# Fitting a nanobody to the surface of YtxJ

The target was the bacillithiol system protein YtxJ, from Bacillaceae: MDAVVIQTREEFEQLSNQYQNFILFKHSLTCPISAEAKREFDLFCKETDTPVFILYVQKARDLSNEIAFLYSVKHESPQILIFKNNQVIWSDSHSNIKHDLITRQVEQTLK

The starting binder was a 113-residue nanobody: QVQLQESGGGLVQPGGSLRLSCAASGTGVSLDYMGWYRQAPGKERELVASIQSGDGPYYAESVEGRFTISRDNVKNTLYLQMNSLKPEDTAMYYCRDALSGSWGQGTQVTVSS

Modelled complex:
């Protein structure tokens, strides 16, 4: 699937109302660790049927921090979050973001 | 169940200061994921400051450097120190506990000459 870019609280509310299960990737445009994590996320996206979304932390600072507050998850970038039934059930960050780990976590939590 | 009670709002001149308080009570009170929202007339509620997991508090760009969130775990009270207030800060201010989802009733802040 192609990841859909979100930036605003309204966009996040729409997707969270539409999908019970989805994945959000928080990407930093200026961080080499985030560039590698983005490459791994893109590899995962090619093979998944789970809805996938991306925000750019430089452009969506307020949304990124509000998500961290509302779901009681430490804010990080890069960060990947798996949402199930209005909860974050798994997250990881930085160099831990690997496509085979994401695939495994989706199989264990969403399938 | 967590109950939240805000106080400390009022009318101030531009450049003035106010300190908002949010007293938390009930069972299972925790101040680890507490935040302040505001809602100006005709606008949506926005998060302006929060205590959350990580490397310290979050502040919205519009208030950073002027507002300070803090807590007193002995009194179960969350604070918002608001300095250098601007007319744009005029809003109803709400305390929220993210863990319980509870909201306070709100306290009005009006910045006007």
């Amino acid at each position: 699937m192609d990841a859909v870019v979100i930036q605003t609280r309204e966009e996040f509310e729409q997707l969270s109302n539409q999908y019970q299960n989805f994945i959000l990737f928080k990407h930093s445009l200026t961080c080499p660790i985030s560039a590698e994590a983005k490459r791994e996320f893109d590899l995962f996206c090619k093979e998944t049927d789970t809805p996938v979304f991306i925000l750019y932390v430089q452009k969506a600072r307020d949304l990124s921090n509000e998500i961290a507050f509302l779901y009681s998850v430490k804010h990080e970038s890069p960060q990947i979050l798996i949402f199930k039934n209005n909860q974050v059930i798994w997250s990881d960050s930085h160099s831990n973001i690997k496509h085979d780990l994401i695939t495994r976590q989706v199989e264990q939590t969403l399938k | 169940q967590v109950q939240l009670q805000e106080s400390g709002g009022g009318l101030v001149q531009p450049g003035g200061s106010l300190r908002l308080s949010c007293a938390a009570s009930g069972t299972g009170v925790s101040l680890d994921y507490m935040g302040w929202y505001r809602q100006a007339p005709g606008k949506e509620r926005e998060l302006v400051a929060s205590i959350q997991s990580g490397d310290g508090p979050y502040y919205a760009e519009s208030v950073e450097g002027r507002f300070t969130i803090s807590r007193d775990n002995v009194k179960n009270t969350l604070y918002l120190q608001m300095n250098s207030l601007k007319p744009e800060d005029t809003a109803m201010y709400y305390c929220r506990d993210a863990l319980s989802g509870s909201w306070g009733q709100g306290t009005q802040v009006t910045v006007s000459s």

The site centred on a target helix carrying Arg61, Asp62, Asn65, Glu66 and Phe69. It extended into the following loop, Ser72 to His75, and onto a helical stretch around Arg9. The binder's Tyr37, Leu47, Ser50, Gln52 and Ala98 surrounded target Phe69.

Nanobody numbering here is sequential, and every mutation was made in the binder, on the running best. All structures and outcomes were computational predictions, untested by experiment.

## CDR2 and its neighbours at the end of the helix

The first step, p.Gly54Arg, replaced a CDR2 glycine that only grazed target Lys74. Predicted binding was much weaker. The nanobody could no longer be placed confidently on the target. Arginine may have been repelled by the lysine, or the loop may have needed glycine's backbone freedom.

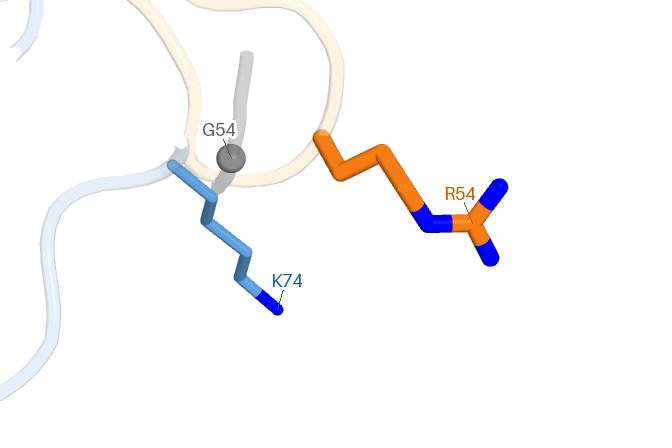
The p.Gly54Arg variant overlaid on the earlier pose near target Lys74, with the old residue gray, the new one orange and the target blue. Each close-up shows one of several predicted models, with close polar atoms joined by dashes; the text follows the consensus of the predictions, so the two can differ.

Binder Gln52 lay against target Phe69 and hydrogen-bonded to its backbone and to target Asn65. With p.Gln52His, predicted affinity fell sharply. No reliable binding mode emerged, perhaps because the shorter, stiffer histidine could not reproduce those bonds in this background.

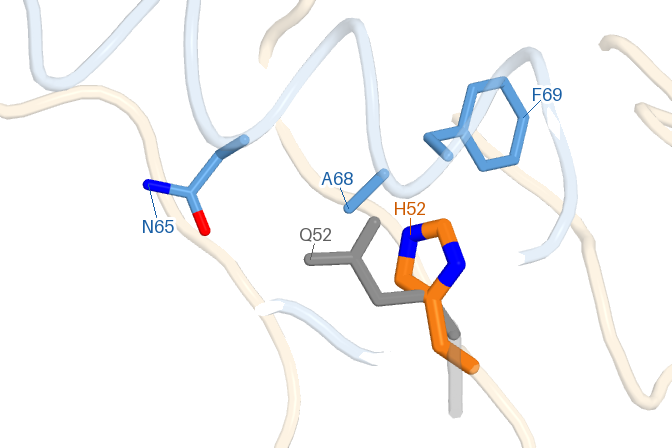
The p.Gln52His variant on the earlier pose, with target Asn65, Ala68 and Phe69.

In CDR3, p.Leu99Ile altered a leucine that brushed target Ser72. The swap was predicted to be harmless but offered no gain, and it was not kept. Isoleucine made the same marginal contact, and neither isomer had a polar side chain to offer the serine.

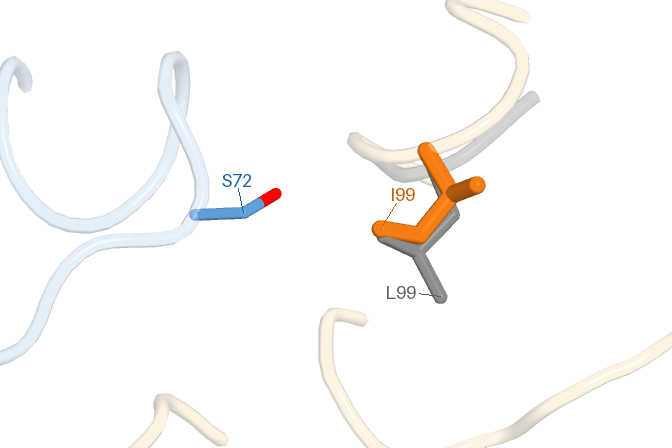
The p.Leu99Ile mutation beside target Ser72.

The next step paired p.Gly35Tyr, at a CDR1 glycine just within reach of target Phe69, with p.Gln52Tyr, at the glutamine bonded to target Asn65 and Phe69. The predicted effect was strongly negative. The model found no convincing complex. Two added rings may have crowded the phenylalanine, though neither was tested alone.

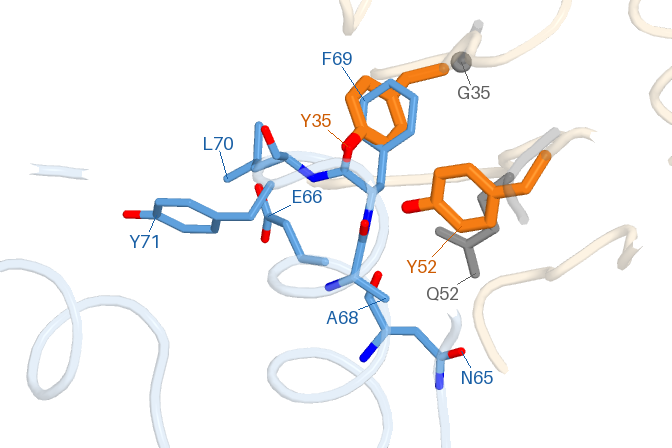
The p.Gln52Tyr and p.Gly35Tyr mutations on the earlier pose, with target Asn65, Glu66 and Ala68 to Tyr71.

Then p.Ser50Thr and p.Gly54Tyr changed a serine resting on target Phe69 and the glycine near target Lys74. This variant was expected to be a much weaker binder. Its placement was uncertain. Losing the glycine was a plausible cause, but threonine's extra methyl could also have contributed.

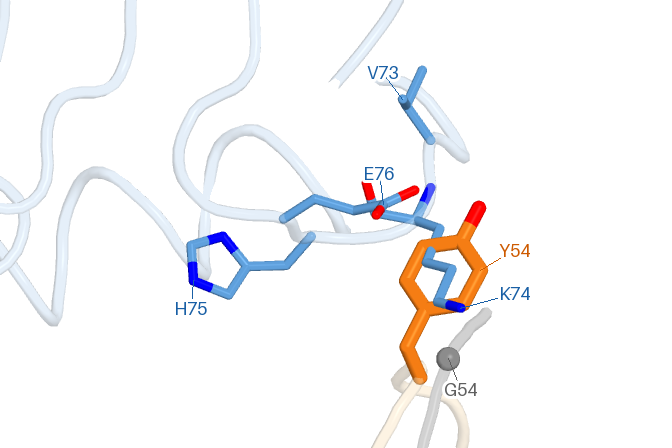
The p.Gly54Tyr mutation on the earlier pose, with target Val73 to Glu76.

Together, p.Gln52Ile and p.Gly54Ala replaced the hydrogen-bonding partner of target Asn65 and Phe69 and the glycine beside target Lys74. Predicted affinity fell steeply, leaving the starting design as the running best. Again the complex was poorly defined. Isoleucine's side chain cannot form hydrogen bonds, and even alanine may have strained the loop.

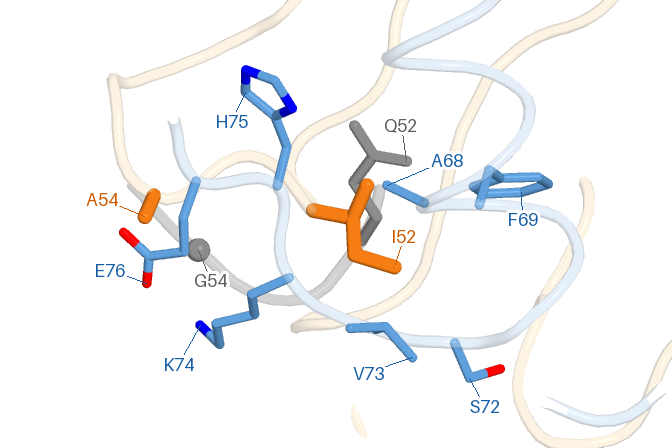
The p.Gln52Ile and p.Gly54Ala mutations with target Ala68, Phe69 and Ser72 to Glu76.

The following step combined p.Gln52Arg, at that same helix-binding glutamine, with p.Leu99Asn, at the leucine skimming target Ser72. Predicted binding was much stronger, and this became the running best.

Binder Asn99 now hydrogen-bonded to target Ser72. Binder Arg52 lay along target Lys74 despite their like charges, while binder Asp55 formed a salt bridge to that lysine, possibly offsetting the repulsion. Elsewhere in the binder, Tyr33 gained contact with target Phe69, Ser53 left the lysine, and Glu44 approached the like-charged target Glu13. Better polar pairing with the target loop probably helped, but neither mutation could be credited alone.

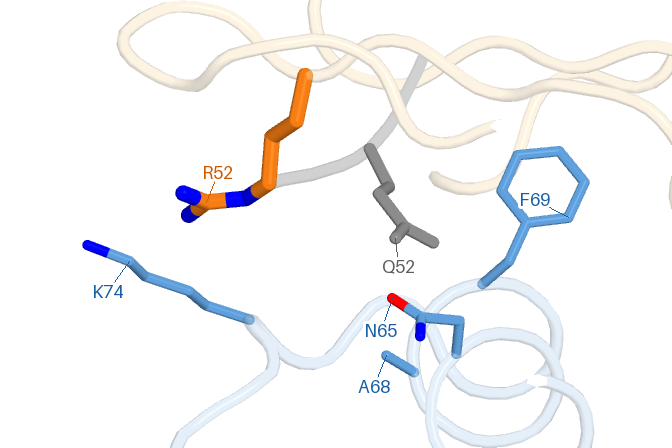
The p.Gln52Arg mutation with target Asn65, Ala68, Phe69 and Lys74.

## The side chains around target Phe69

Binder Tyr33, in CDR1, now touched target Ala68, Phe69 and Ser72 and hydrogen-bonded to the Phe69 backbone. Enlarging it through p.Tyr33Trp was predicted to be very harmful. Tryptophan kept the packing and reached target Val73, and the backbone of binder Ala98 gained a bond to target Ser72. However, the tyrosine's hydrogen bond disappeared, as did the polar links from binder Tyr37, Asp55 and Asn99 to target Glu66, Lys74 and Ser72, respectively. The larger ring seemed to have shifted the interface.

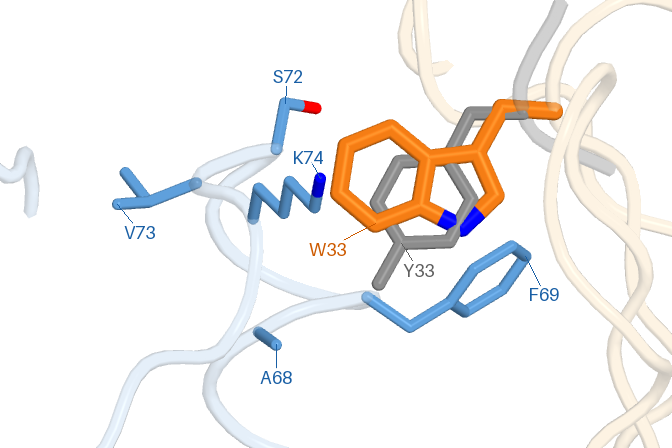
The p.Tyr33Trp mutation with target Ala68, Phe69 and Ser72 to Lys74.

In CDR3, p.Arg96Phe replaced an arginine that leaned on target Phe69. Predicted affinity fell a long way. There was no dependable pose to inspect, but a rigid ring may have failed to fit where a flexible chain could bend aside.

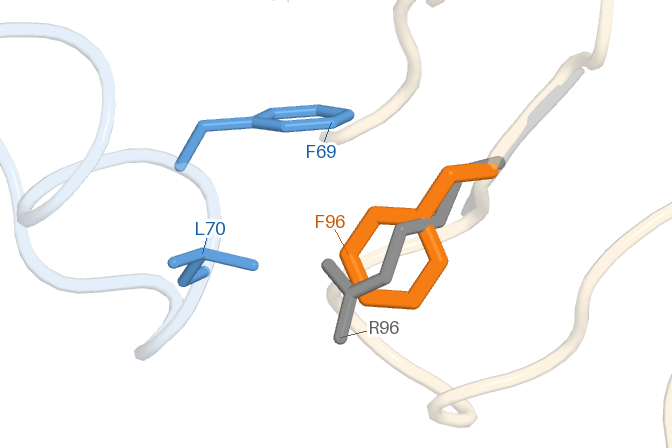
The p.Arg96Phe variant on the earlier pose, with target Phe69 and Leu70.

Next, p.Tyr33Trp was combined with p.Arg52His, changing the tyrosine on target Ala68, Phe69 and Ser72 and the arginine along target Lys74. The result was expected to be a far weaker binder. Tryptophan sat as before, with binder Ala98 again bonded to target Ser72, while His52 found no stable partner. The binder lost its hydrogen bond to target Glu66 and its salt bridges to target Lys74 and Arg9, and its Glu44 settled against target Glu13. Tryptophan was the likely liability, given its effect alone.

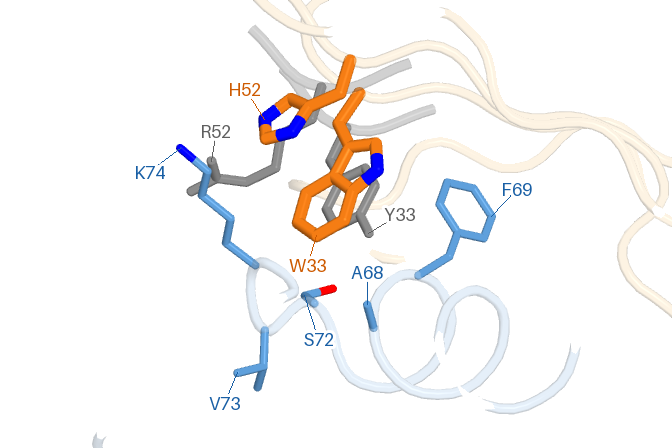
The p.Tyr33Trp and p.Arg52His mutations with target Ala68, Phe69 and Ser72 to Lys74.

Another step joined p.Arg52His, beside target Lys74, to p.Tyr59Pro, at a residue whose backbone hydrogen-bonded to target Arg61. Predicted affinity rose, and both mutations entered the running best.

Binder His52 now nestled against target Ala68 and Phe69. Pro59 lacked the old backbone bond and only grazed target Asp62, which gained contact with binder Glu61 but lost its hydrogen bond to binder Tyr58. Target Lys74 lost both its like-charged neighbour and its salt bridge. Trading repulsion for helix packing may have helped, as may proline's rigidity. Histidine had fared badly in the starting design, so its fit apparently depended on Pro59, Asn99 or both.

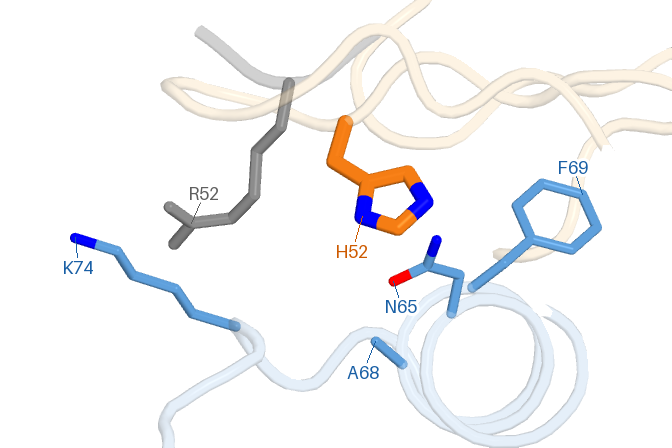
The p.Arg52His mutation with target Asn65, Ala68, Phe69 and Lys74.

With p.Ser50Ala, a serine touching target Phe69 lost its hydroxyl. The predicted effect was large and negative. Alanine still touched the ring, so the contacts did not explain the result.

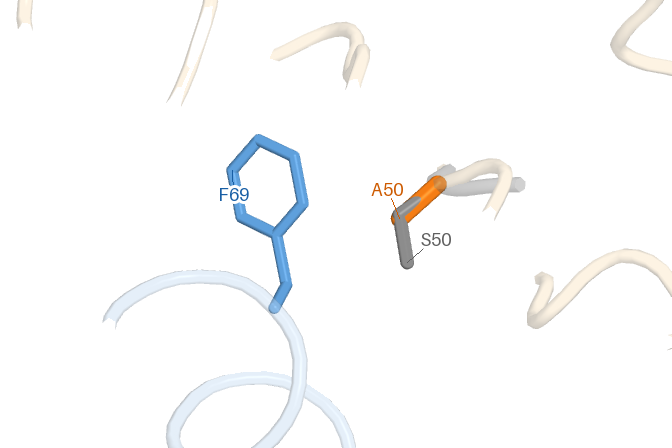
The p.Ser50Ala mutation beside target Phe69.

The pair p.Tyr33Asp and p.Arg96Ser changed two residues lying against target Phe69, the tyrosine also meeting target Ser72. Predicted binding was far weaker. The nanobody had no well-defined position, plausibly because two short polar side chains covered the hydrophobic ring poorly.

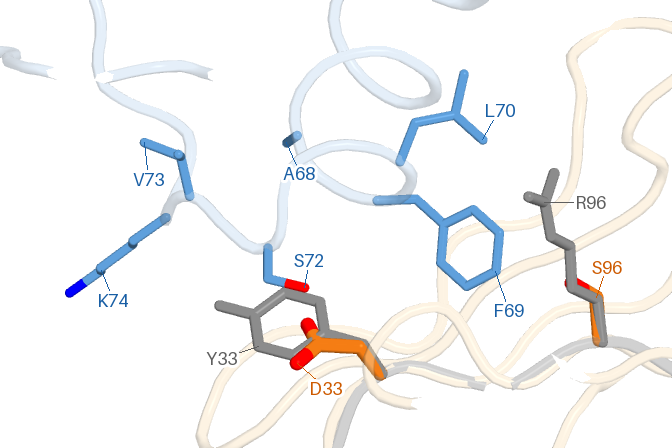
The p.Tyr33Asp and p.Arg96Ser mutations on the earlier pose, with target Ala68 to Leu70 and Ser72 to Lys74.

That tyrosine was changed again in p.Tyr33Asn, alongside p.Ala98Phe at another contact with target Phe69. The combination was predicted to be severely harmful. No trustworthy complex formed in the model. Removing one ring could have left a gap, and adding another could have caused crowding.

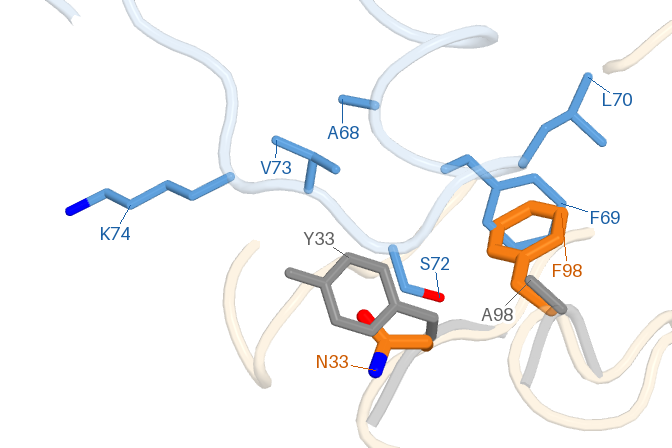
The p.Tyr33Asn and p.Ala98Phe mutations on the earlier pose, with target Ala68 to Leu70 and Ser72 to Lys74.

## The CDR2 rim and CDR1

By now binder Asp55 made only glancing contact with target Lys74 and His75. After p.Asp55Leu, predicted affinity fell heavily. The binding mode became uncertain, which such light contacts hardly explained. Aspartate may have supported the CDR2 turn or supplied a useful charge near the lysine.

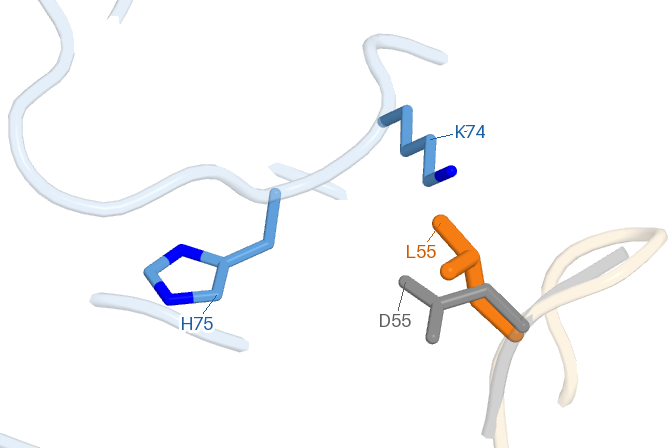
The p.Asp55Leu variant on the earlier pose, with target Lys74 and His75.

Two tyrosines changed in p.Tyr33His and p.Tyr58Asn, the first resting on target Phe69 and Ser72, the second on target Asn65. Much weaker binding was predicted. His33 kept both neighbours, but Asn58 scarcely reached its partner. Binder Arg96 also left target Phe69, and binder Asn99 lost its bond to target Ser72. The smaller side chains may have loosened the fit, though their shares could not be separated.

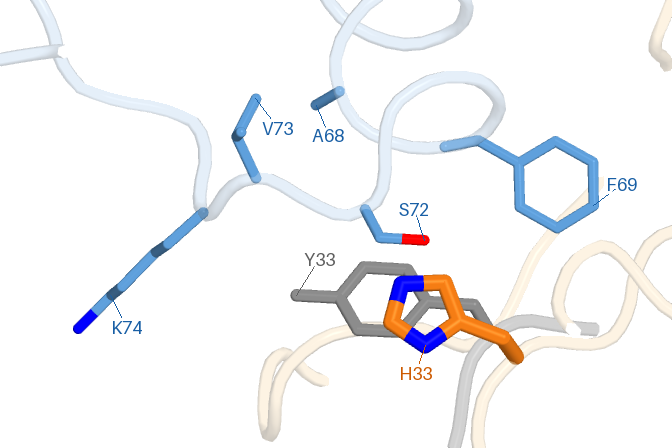
The p.Tyr33His mutation with target Ala68, Phe69 and Ser72 to Lys74.

## CDR3 against target Phe69 and Ser72

The arginine leaning on target Phe69 was next shortened by p.Arg96Val. The predicted effect was positive, and valine joined the running best. It touched the same ring, with no contacts gained elsewhere. A compact hydrophobic group may have suited this space without arginine's charge or phenylalanine's bulk.

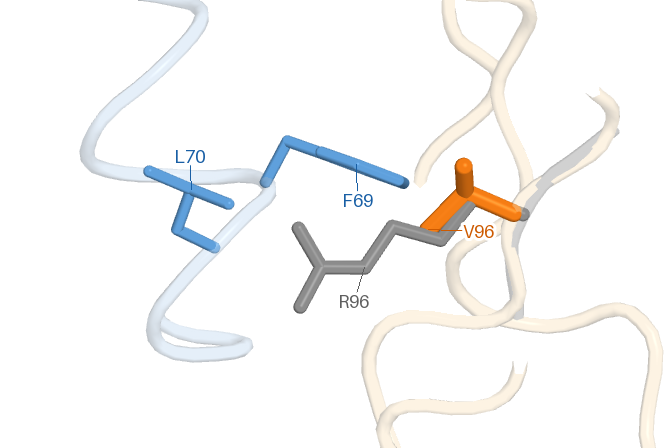
The p.Arg96Val mutation with target Phe69 and Leu70.

In p.Asn99Arg, the residue replaced was the asparagine hydrogen-bonded to target Ser72. Predicted binding was essentially unchanged, so asparagine stayed. Arginine lay against the serine without that bond, suggesting that packing could compensate here.

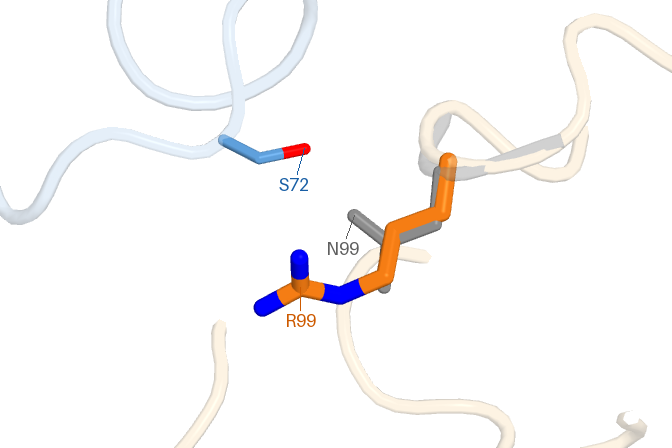
The p.Asn99Arg mutation beside target Ser72.

## The whole interface

The best design overall carried p.Gln52His, p.Tyr59Pro, p.Arg96Val and p.Leu99Asn. Its interface was modelled confidently, and it was expected to be a much stronger binder than the starting nanobody.

Its sequence was: QVQLQESGGGLVQPGGSLRLSCAASGTGVSLDYMGWYRQAPGKERELVASIHSGDGPYPAESVEGRFTISRDNVKNTLYLQMNSLKPEDTAMYYCVDANSGSWGQGTQVTVSS

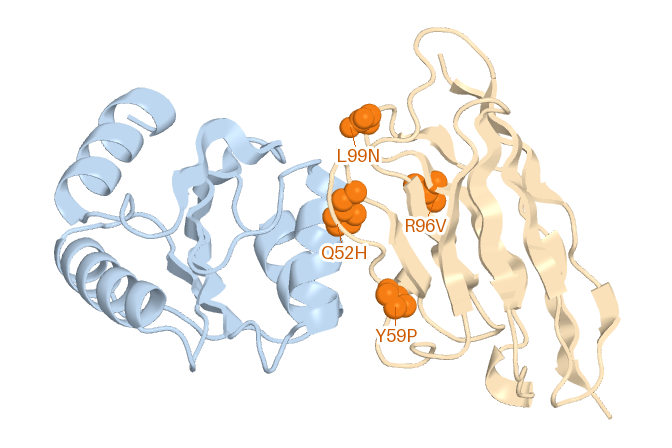
The final complex, with the target pale blue, the binder pale orange and side chains that differ from the start as orange spheres.

Above all, the predictions favored a close-fitting enclosure for target Phe69, built from binder Tyr33, Tyr37, Leu47, Ser50, His52, Val96 and Ala98. They preferred tyrosine at 33, serine over alanine at 50, and a compact hydrophobic residue at 96. Histidine at 52 was favored only alongside Pro59 and Asn99.

Around that core, binder Tyr37 hydrogen-bonded to target Glu66, binder Tyr58 covered target Asn65, and the backbones of binder Arg45 and Glu61 bonded to target Arg9 and Asp62. Opposite target Ser72, asparagine and arginine served about equally at binder position 99.

The predictions also favored keeping binder Gly54 and Asp55, despite their slight contacts. They argued against tryptophan at 33 and phenylalanine at 96 and, less certainly because these came in paired mutations, against new rings at 35 or 98 and smaller polar residues at 33 or 58.